Student: The target is a DUF5753 domain-containing protein from Actinosynnema sp. ALI-1.44, possibly just one domain: MVLRKRNPLHIHTLIDEAALRRIIGTRAVMVDQLDHLVEMAKMANVTIQVLPLDLCTPGPYSGTMILLSYPESDEPDSAYVESMAGGETIGDDAVVATLSNVWEDIAAAAPSPQKSIKAIKAIRGEHAGR

The starting binder is this nanobody: QVQLVESGGGSVQAGGSLRLSCAASGSTDNIQVSGWFRQAPGKEREGVAALGWSGDDTYYADSVKGRFTVSLDNAKNTVYLQMNSLKPEDTALYYCAAKGIPVGKFLRAKSYRYWGQGTQVTVSA

What is the site like?

Tutor: It spans target strands carrying H10, H12, T47 and L67 to S69, loops around A44, P71 to D77 and S112, and a helix bearing acidic E104 and D105. All structures and binding changes here are computed by a model that judges predicted interfaces, rather than measured. Numbering runs sequentially along each chain, not by an antibody scheme.

Student: Round 1 makes G100N and K110E in the binder's CDR3. What do the old residues touch, and what happens?

Tutor: The start has no reliable placement, so its contacts are unknown. The edited design ranks far higher, and both edits carry forward. N100 rests against target A108 and hydrogen-bonds through its backbone to E104, while E110 finds no steady partner. N100 may seat the loop on the helix, but the credit can't be divided.

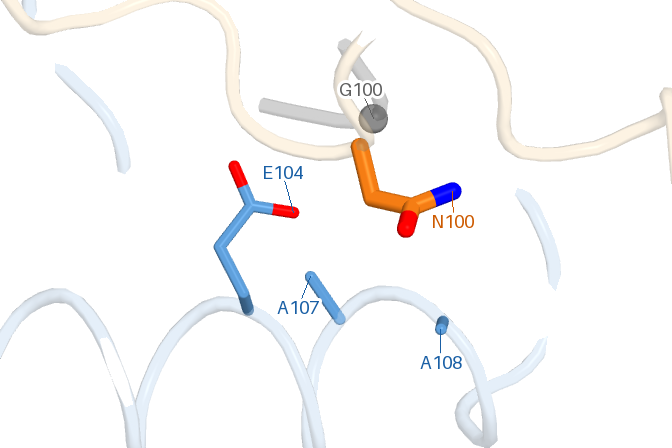
G100N beside target E104, A107 and A108, with the old side chain gray, the new one orange and target residues blue. Here and below, any dashes link polar atoms that lie close in one sampled model; some don't hold up in repeat predictions, and the text doesn't count them.

Student: Round 2 tries N30D in CDR1 and G55R in CDR2.

Tutor: N30 hydrogen-bonds to the target backbone at A107, A108, A110 and S112; G55 grazes A44. Computed binding goes down sharply, leaving no dependable pose. Aspartate cannot donate hydrogen bonds as asparagine does, and arginine may crowd the target loop.

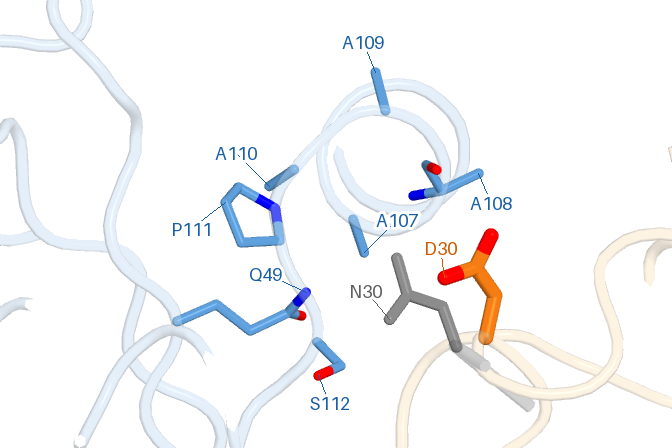
N30D near target A107 to S112.

Student: What about G104D with S111P in round 3?

Tutor: In CDR3, G104 makes a backbone hydrogen bond to target S69, and S111 brushes target E104. The pair ranks far lower and cannot be placed confidently. Losing glycine's flexibility or adding proline's rigidity could distort the loop.

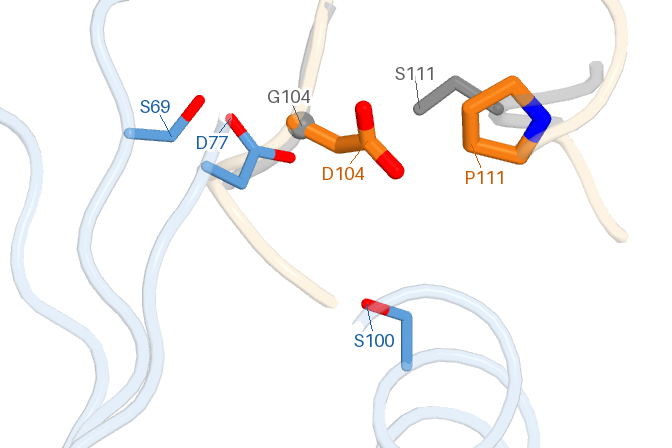
G104D and S111P with target S69, D77 and S100.

Student: Round 4 combines Y59K and R113K.

Tutor: Y59, in CDR2, hydrogen-bonds to target H10 and lies against P71 and E72. R113, in CDR3, forms a salt bridge with target D105, touches E104 and bonds to N101's backbone. Together the edits are predicted to be very damaging, with no clear pose. Losing the aromatic ring is one possible cause.

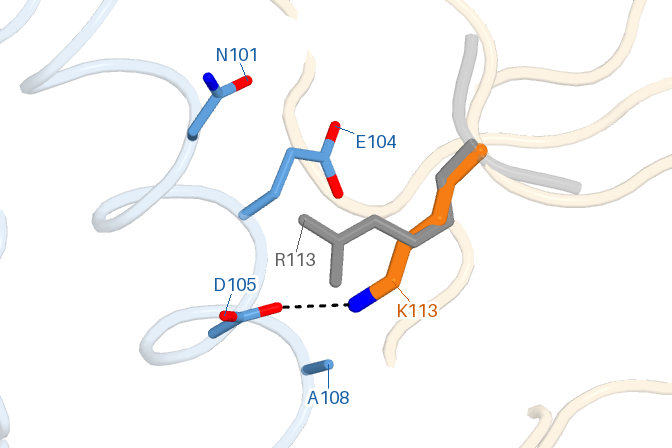
R113K with target N101, E104, D105 and A108.

Student: And N100D with F106L in round 5?

Tutor: N100 meets target E104 and A108. F106, also in CDR3, packs against target H10 and P71 and shares a backbone hydrogen bond with P71. The design ranks far lower, and its placement becomes uncertain. Aspartate may be repelled by the acidic helix, or leucine may replace the ring poorly.

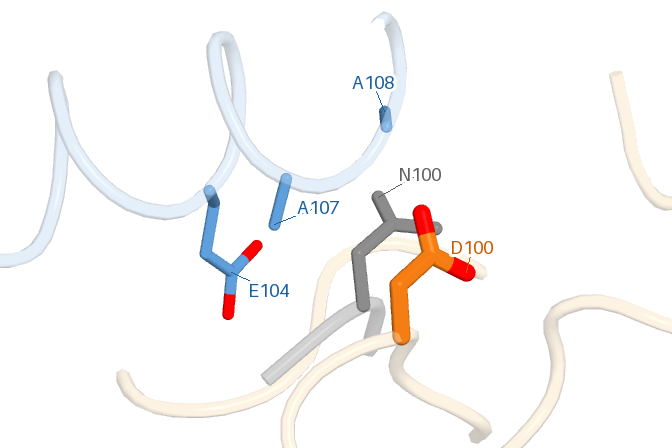
N100D with target E104, A107 and A108.

Student: Round 6 takes R113K alone, changing the contact with target N101, E104 and D105.

Tutor: It is predicted to be tolerated, though it isn't kept. Lysine retains only the D105 salt bridge, so a positive charge seems sufficient. That points to Y59K as round 4's likelier problem.

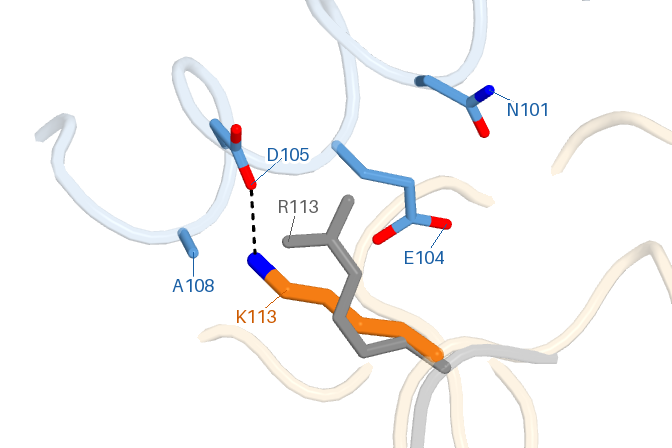
R113K beside target N101, E104 and D105.

Student: How do D29Q and N100R fare in round 7?

Tutor: D29, in CDR1, skims target S112 and K115, while N100 sits against the helix. Computed binding goes down steeply, and no trustworthy pose emerges. Both charged replacements of N100 accompany losses, suggesting a preference for a small neutral residue, but neither comes alone.

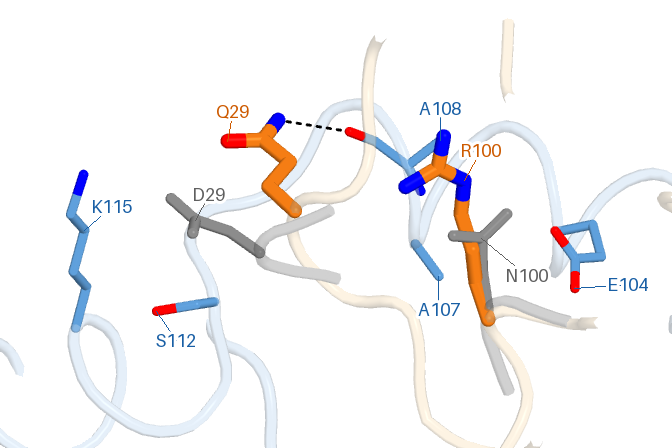
N100R and D29Q with target E104, A108, S112 and K115.

Student: Round 8 pairs V103G with S111D.

Tutor: V103, in CDR3, nestles against target H10, I11, H12 and L67; S111 hardly reaches E104. This ranks far lower, without a settled pose. Glycine probably gives up nonpolar packing, and aspartate may repel target E104.

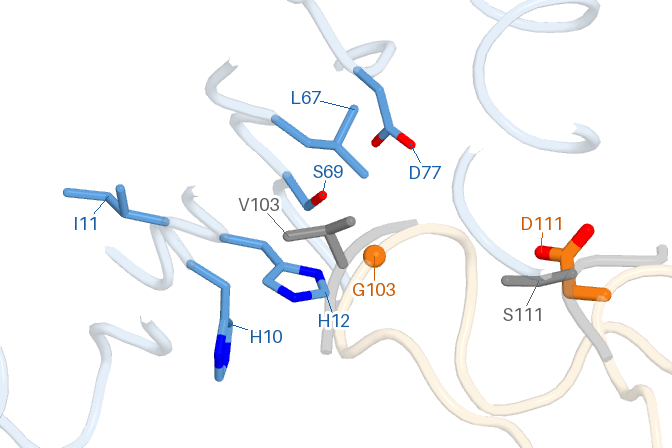
V103G and S111D with target H10, I11, H12 and L67.

Student: Round 9 makes S54K, at a CDR2 position with no steady target contact.

Tutor: Computed binding goes up, and S54K joins the best design so far. Lysine hydrogen-bonds to the target backbone at A41, M43 and V46 and leans on A44; binder Y59 also gains contact with target N7. The long side chain probably delivers its amine to carbonyls at a helix end that serine cannot reach.

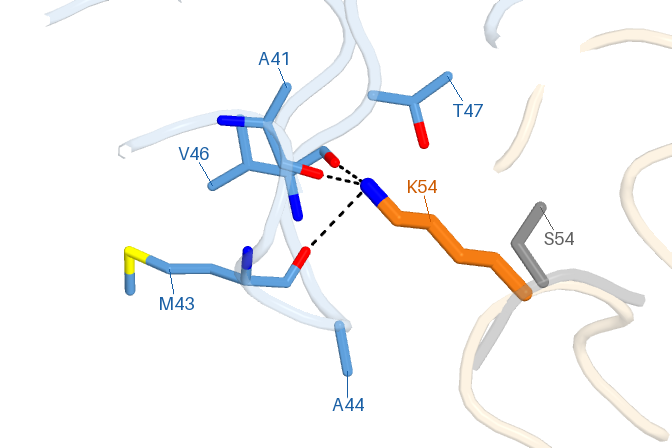
S54K with target A41, M43, A44 and V46.

Student: What of G104D plus Y114W in round 10?

Tutor: G104 bonds to target S69, and Y114, in CDR3, grazes A108. The combination is predicted to be strongly damaging. D104 keeps the backbone bond but sits near target D77, where like charges probably repel. W114 has no steady contact, and binder N30 loses most of its hydrogen bonds, despite new ones elsewhere. Either edit could contribute.

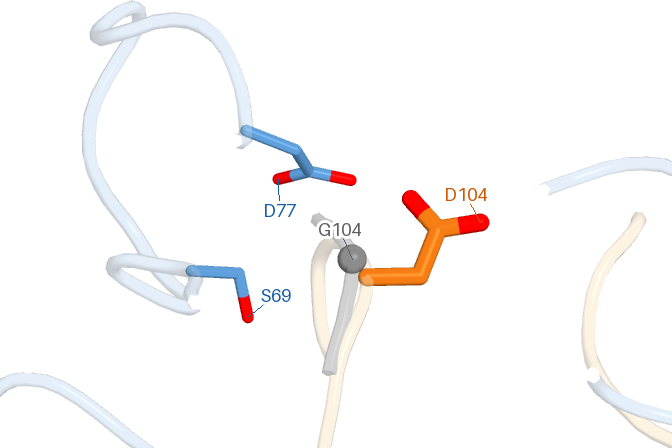
G104D beside target S69 and D77.

Student: Round 11 brings D57S and Y59H in CDR2.

Tutor: Both old residues hydrogen-bond to target H10, and Y59 also touches N7, P71 and E72. The result ranks lower. S57 only brushes H10, while H59 stays against P71 and E72 and bonds to E72 instead. Losing both bonds to H10 plausibly outweighs that gain.

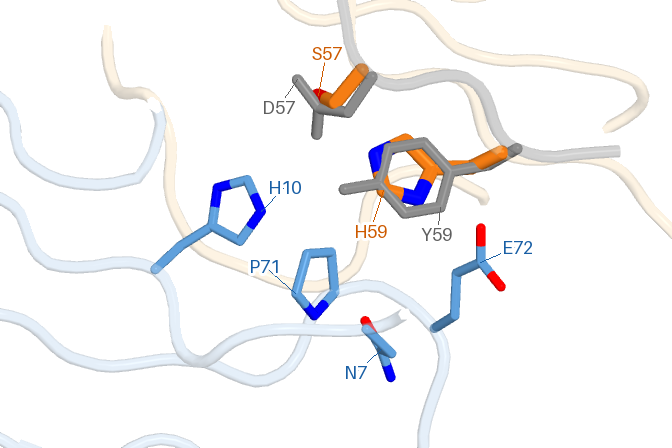
Y59H and D57S with target N7, H10, P71 and E72.

Student: Round 12 tries V103G and F106Y.

Tutor: V103 contacts target H10, H12 and L67; F106 contacts H10 and P71. Computed binding goes down. G103 merely skims target L67, S69 and D77, and Y106 holds P71 but not H10. The backbone bond to target S69 shifts from binder G104 to P102, suggesting that the loop rearranges as packing is lost.

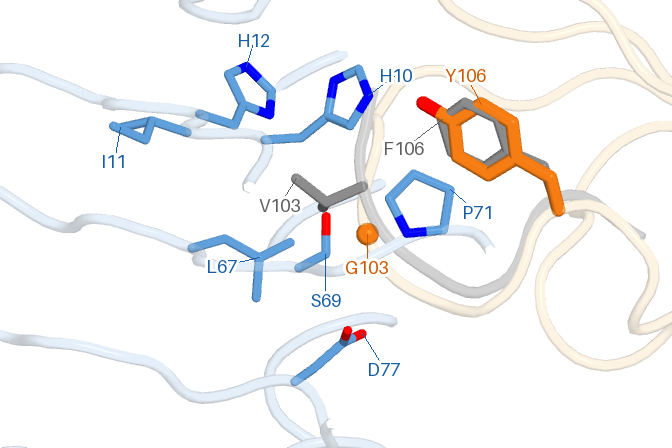
V103G and F106Y with target H10, H12, L67 and P71.

Student: Round 13 isolates F106Y, the ring against target H10 and P71.

Tutor: Computed binding is essentially unchanged, and the edit is set aside. Tyrosine preserves the packing and backbone bond with P71, which apparently suffice. That implicates V103G in round 12.

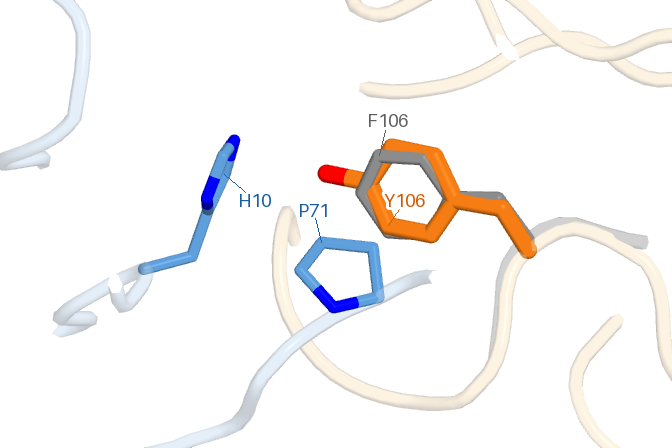
F106Y beside target H10 and P71.

Student: And round 14's S111N, where serine just grazes target E104?

Tutor: It ranks about level with the best design so far, so serine stays. Asparagine only brushes target S100, N101 and E104, probably too lightly to matter.

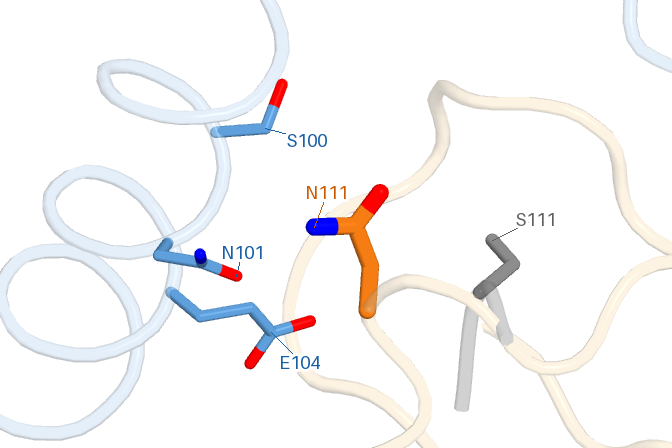
S111N with target S100, N101 and E104.

Student: Round 15 combines P102L and F106Y in CDR3.

Tutor: P102 rests on target H12 and T47, and F106 on H10 and P71. The pair is predicted to be advantageous, and both are kept. L102 packs against target H10, H12, N45, V46 and T47 and makes a backbone hydrogen bond to H12. Y106 holds P71, and binder Q32 gains a bond to target T47. Since F106Y alone is neutral, leucine likely drives the gain, offering more nonpolar surface and the backbone NH that proline lacks.

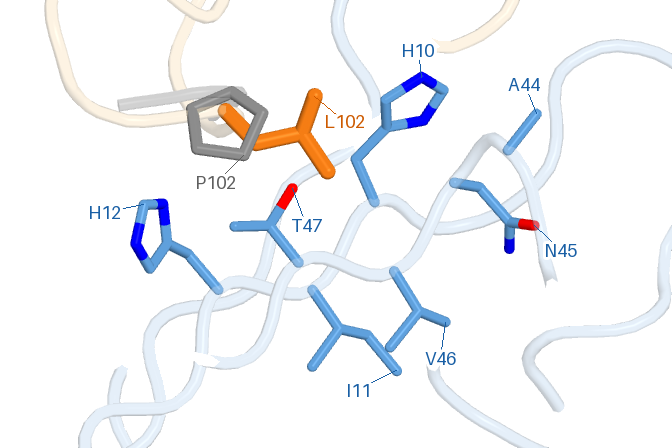
P102L with target H10, H12, N45, V46 and T47.

Student: Round 16 is V103G by itself.

Tutor: Valine now touches target H10, I11 and L67 to S69. Without it, the design ranks lower. Glycine makes only glancing contacts, and binder L102 loses target N45, V46 and T47, despite new backbone bonds nearby. Valine seems both to cover the strands and to position its neighbor.

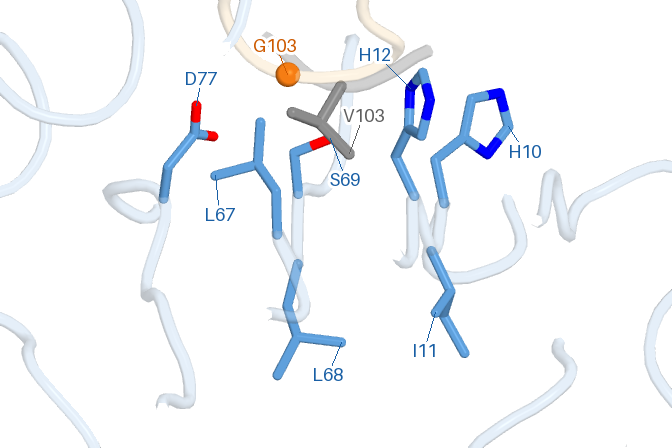
V103G with target H10, I11 and L67 to S69.

Student: What happens with Q32L and D57E in round 17?

Tutor: Q32, in CDR1, packs against and hydrogen-bonds to target T47; D57 bonds to H10. Computed binding goes down. E57 keeps its bond, but L32 offers only packing, and binder I101 and R113 lose bonds to the target helix. The missing amide may matter, though neither edit is isolated.

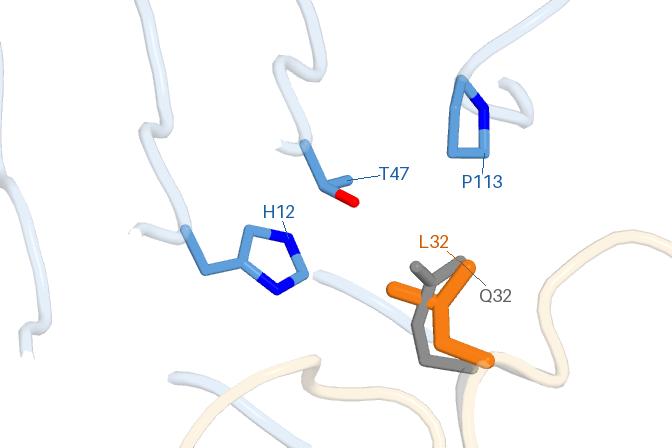
Q32L with target H12, T47 and P113.

Student: Round 18 pairs D57E with V103G.

Tutor: D57 bonds to target H10, and V103 covers the strands. This ranks lower. E57 retains the H10 bond, while G103 scarcely touches the target and binder G104 trades its S69 bond for one to D77. Losing valine could explain the drop, leaving D57E's own effect uncertain.

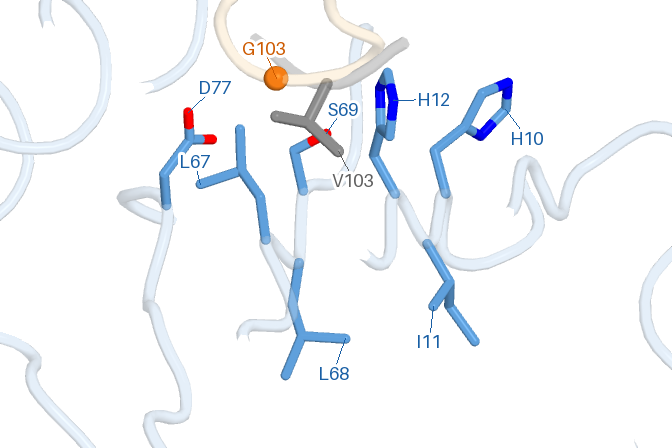
V103G with target H10, L67, S69 and D77.

Student: Which design is best overall?

Tutor: Round 15's, carrying S54K, G100N, P102L, F106Y and K110E. It ranks far higher than the start, with a moderately confident predicted interface: QVQLVESGGGSVQAGGSLRLSCAASGSTDNIQVSGWFRQAPGKEREGVAALGWKGDDTYYADSVKGRFTVSLDNAKNTVYLQMNSLKPEDTALYYCAAKNILVGKYLRAESYRYWGQGTQVTVSA

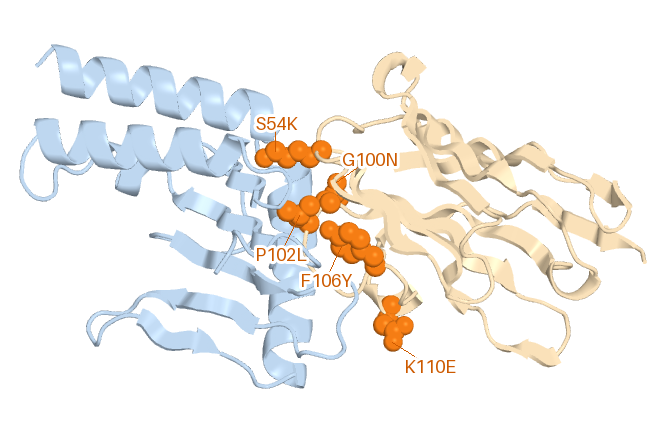
The final complex, with the target pale blue, the binder pale orange and side chains that differ from the start as orange spheres.

Student: So what does this target want from a binder?

Tutor: The predictions favor a CDR3 that lays nonpolar I101, L102 and V103 across the target strands, with glycine at 104 and phenylalanine or tyrosine at 106 against target P71. Binder N100 sits on the helix, K105 pairs with target D77, and arginine or lysine at 113 pairs with target D105.

Around that core, they favor hydrogen-bond donors at binder N30 and K54 for the target backbone, Q32 for target T47, and D57 and Y59 for target H10. They disfavor removing the side chain at binder 103. On the weaker evidence of paired edits, they also disfavor giving up the H10 bonds, adding charge at binder 100, or placing aspartate at binder 30 or 104.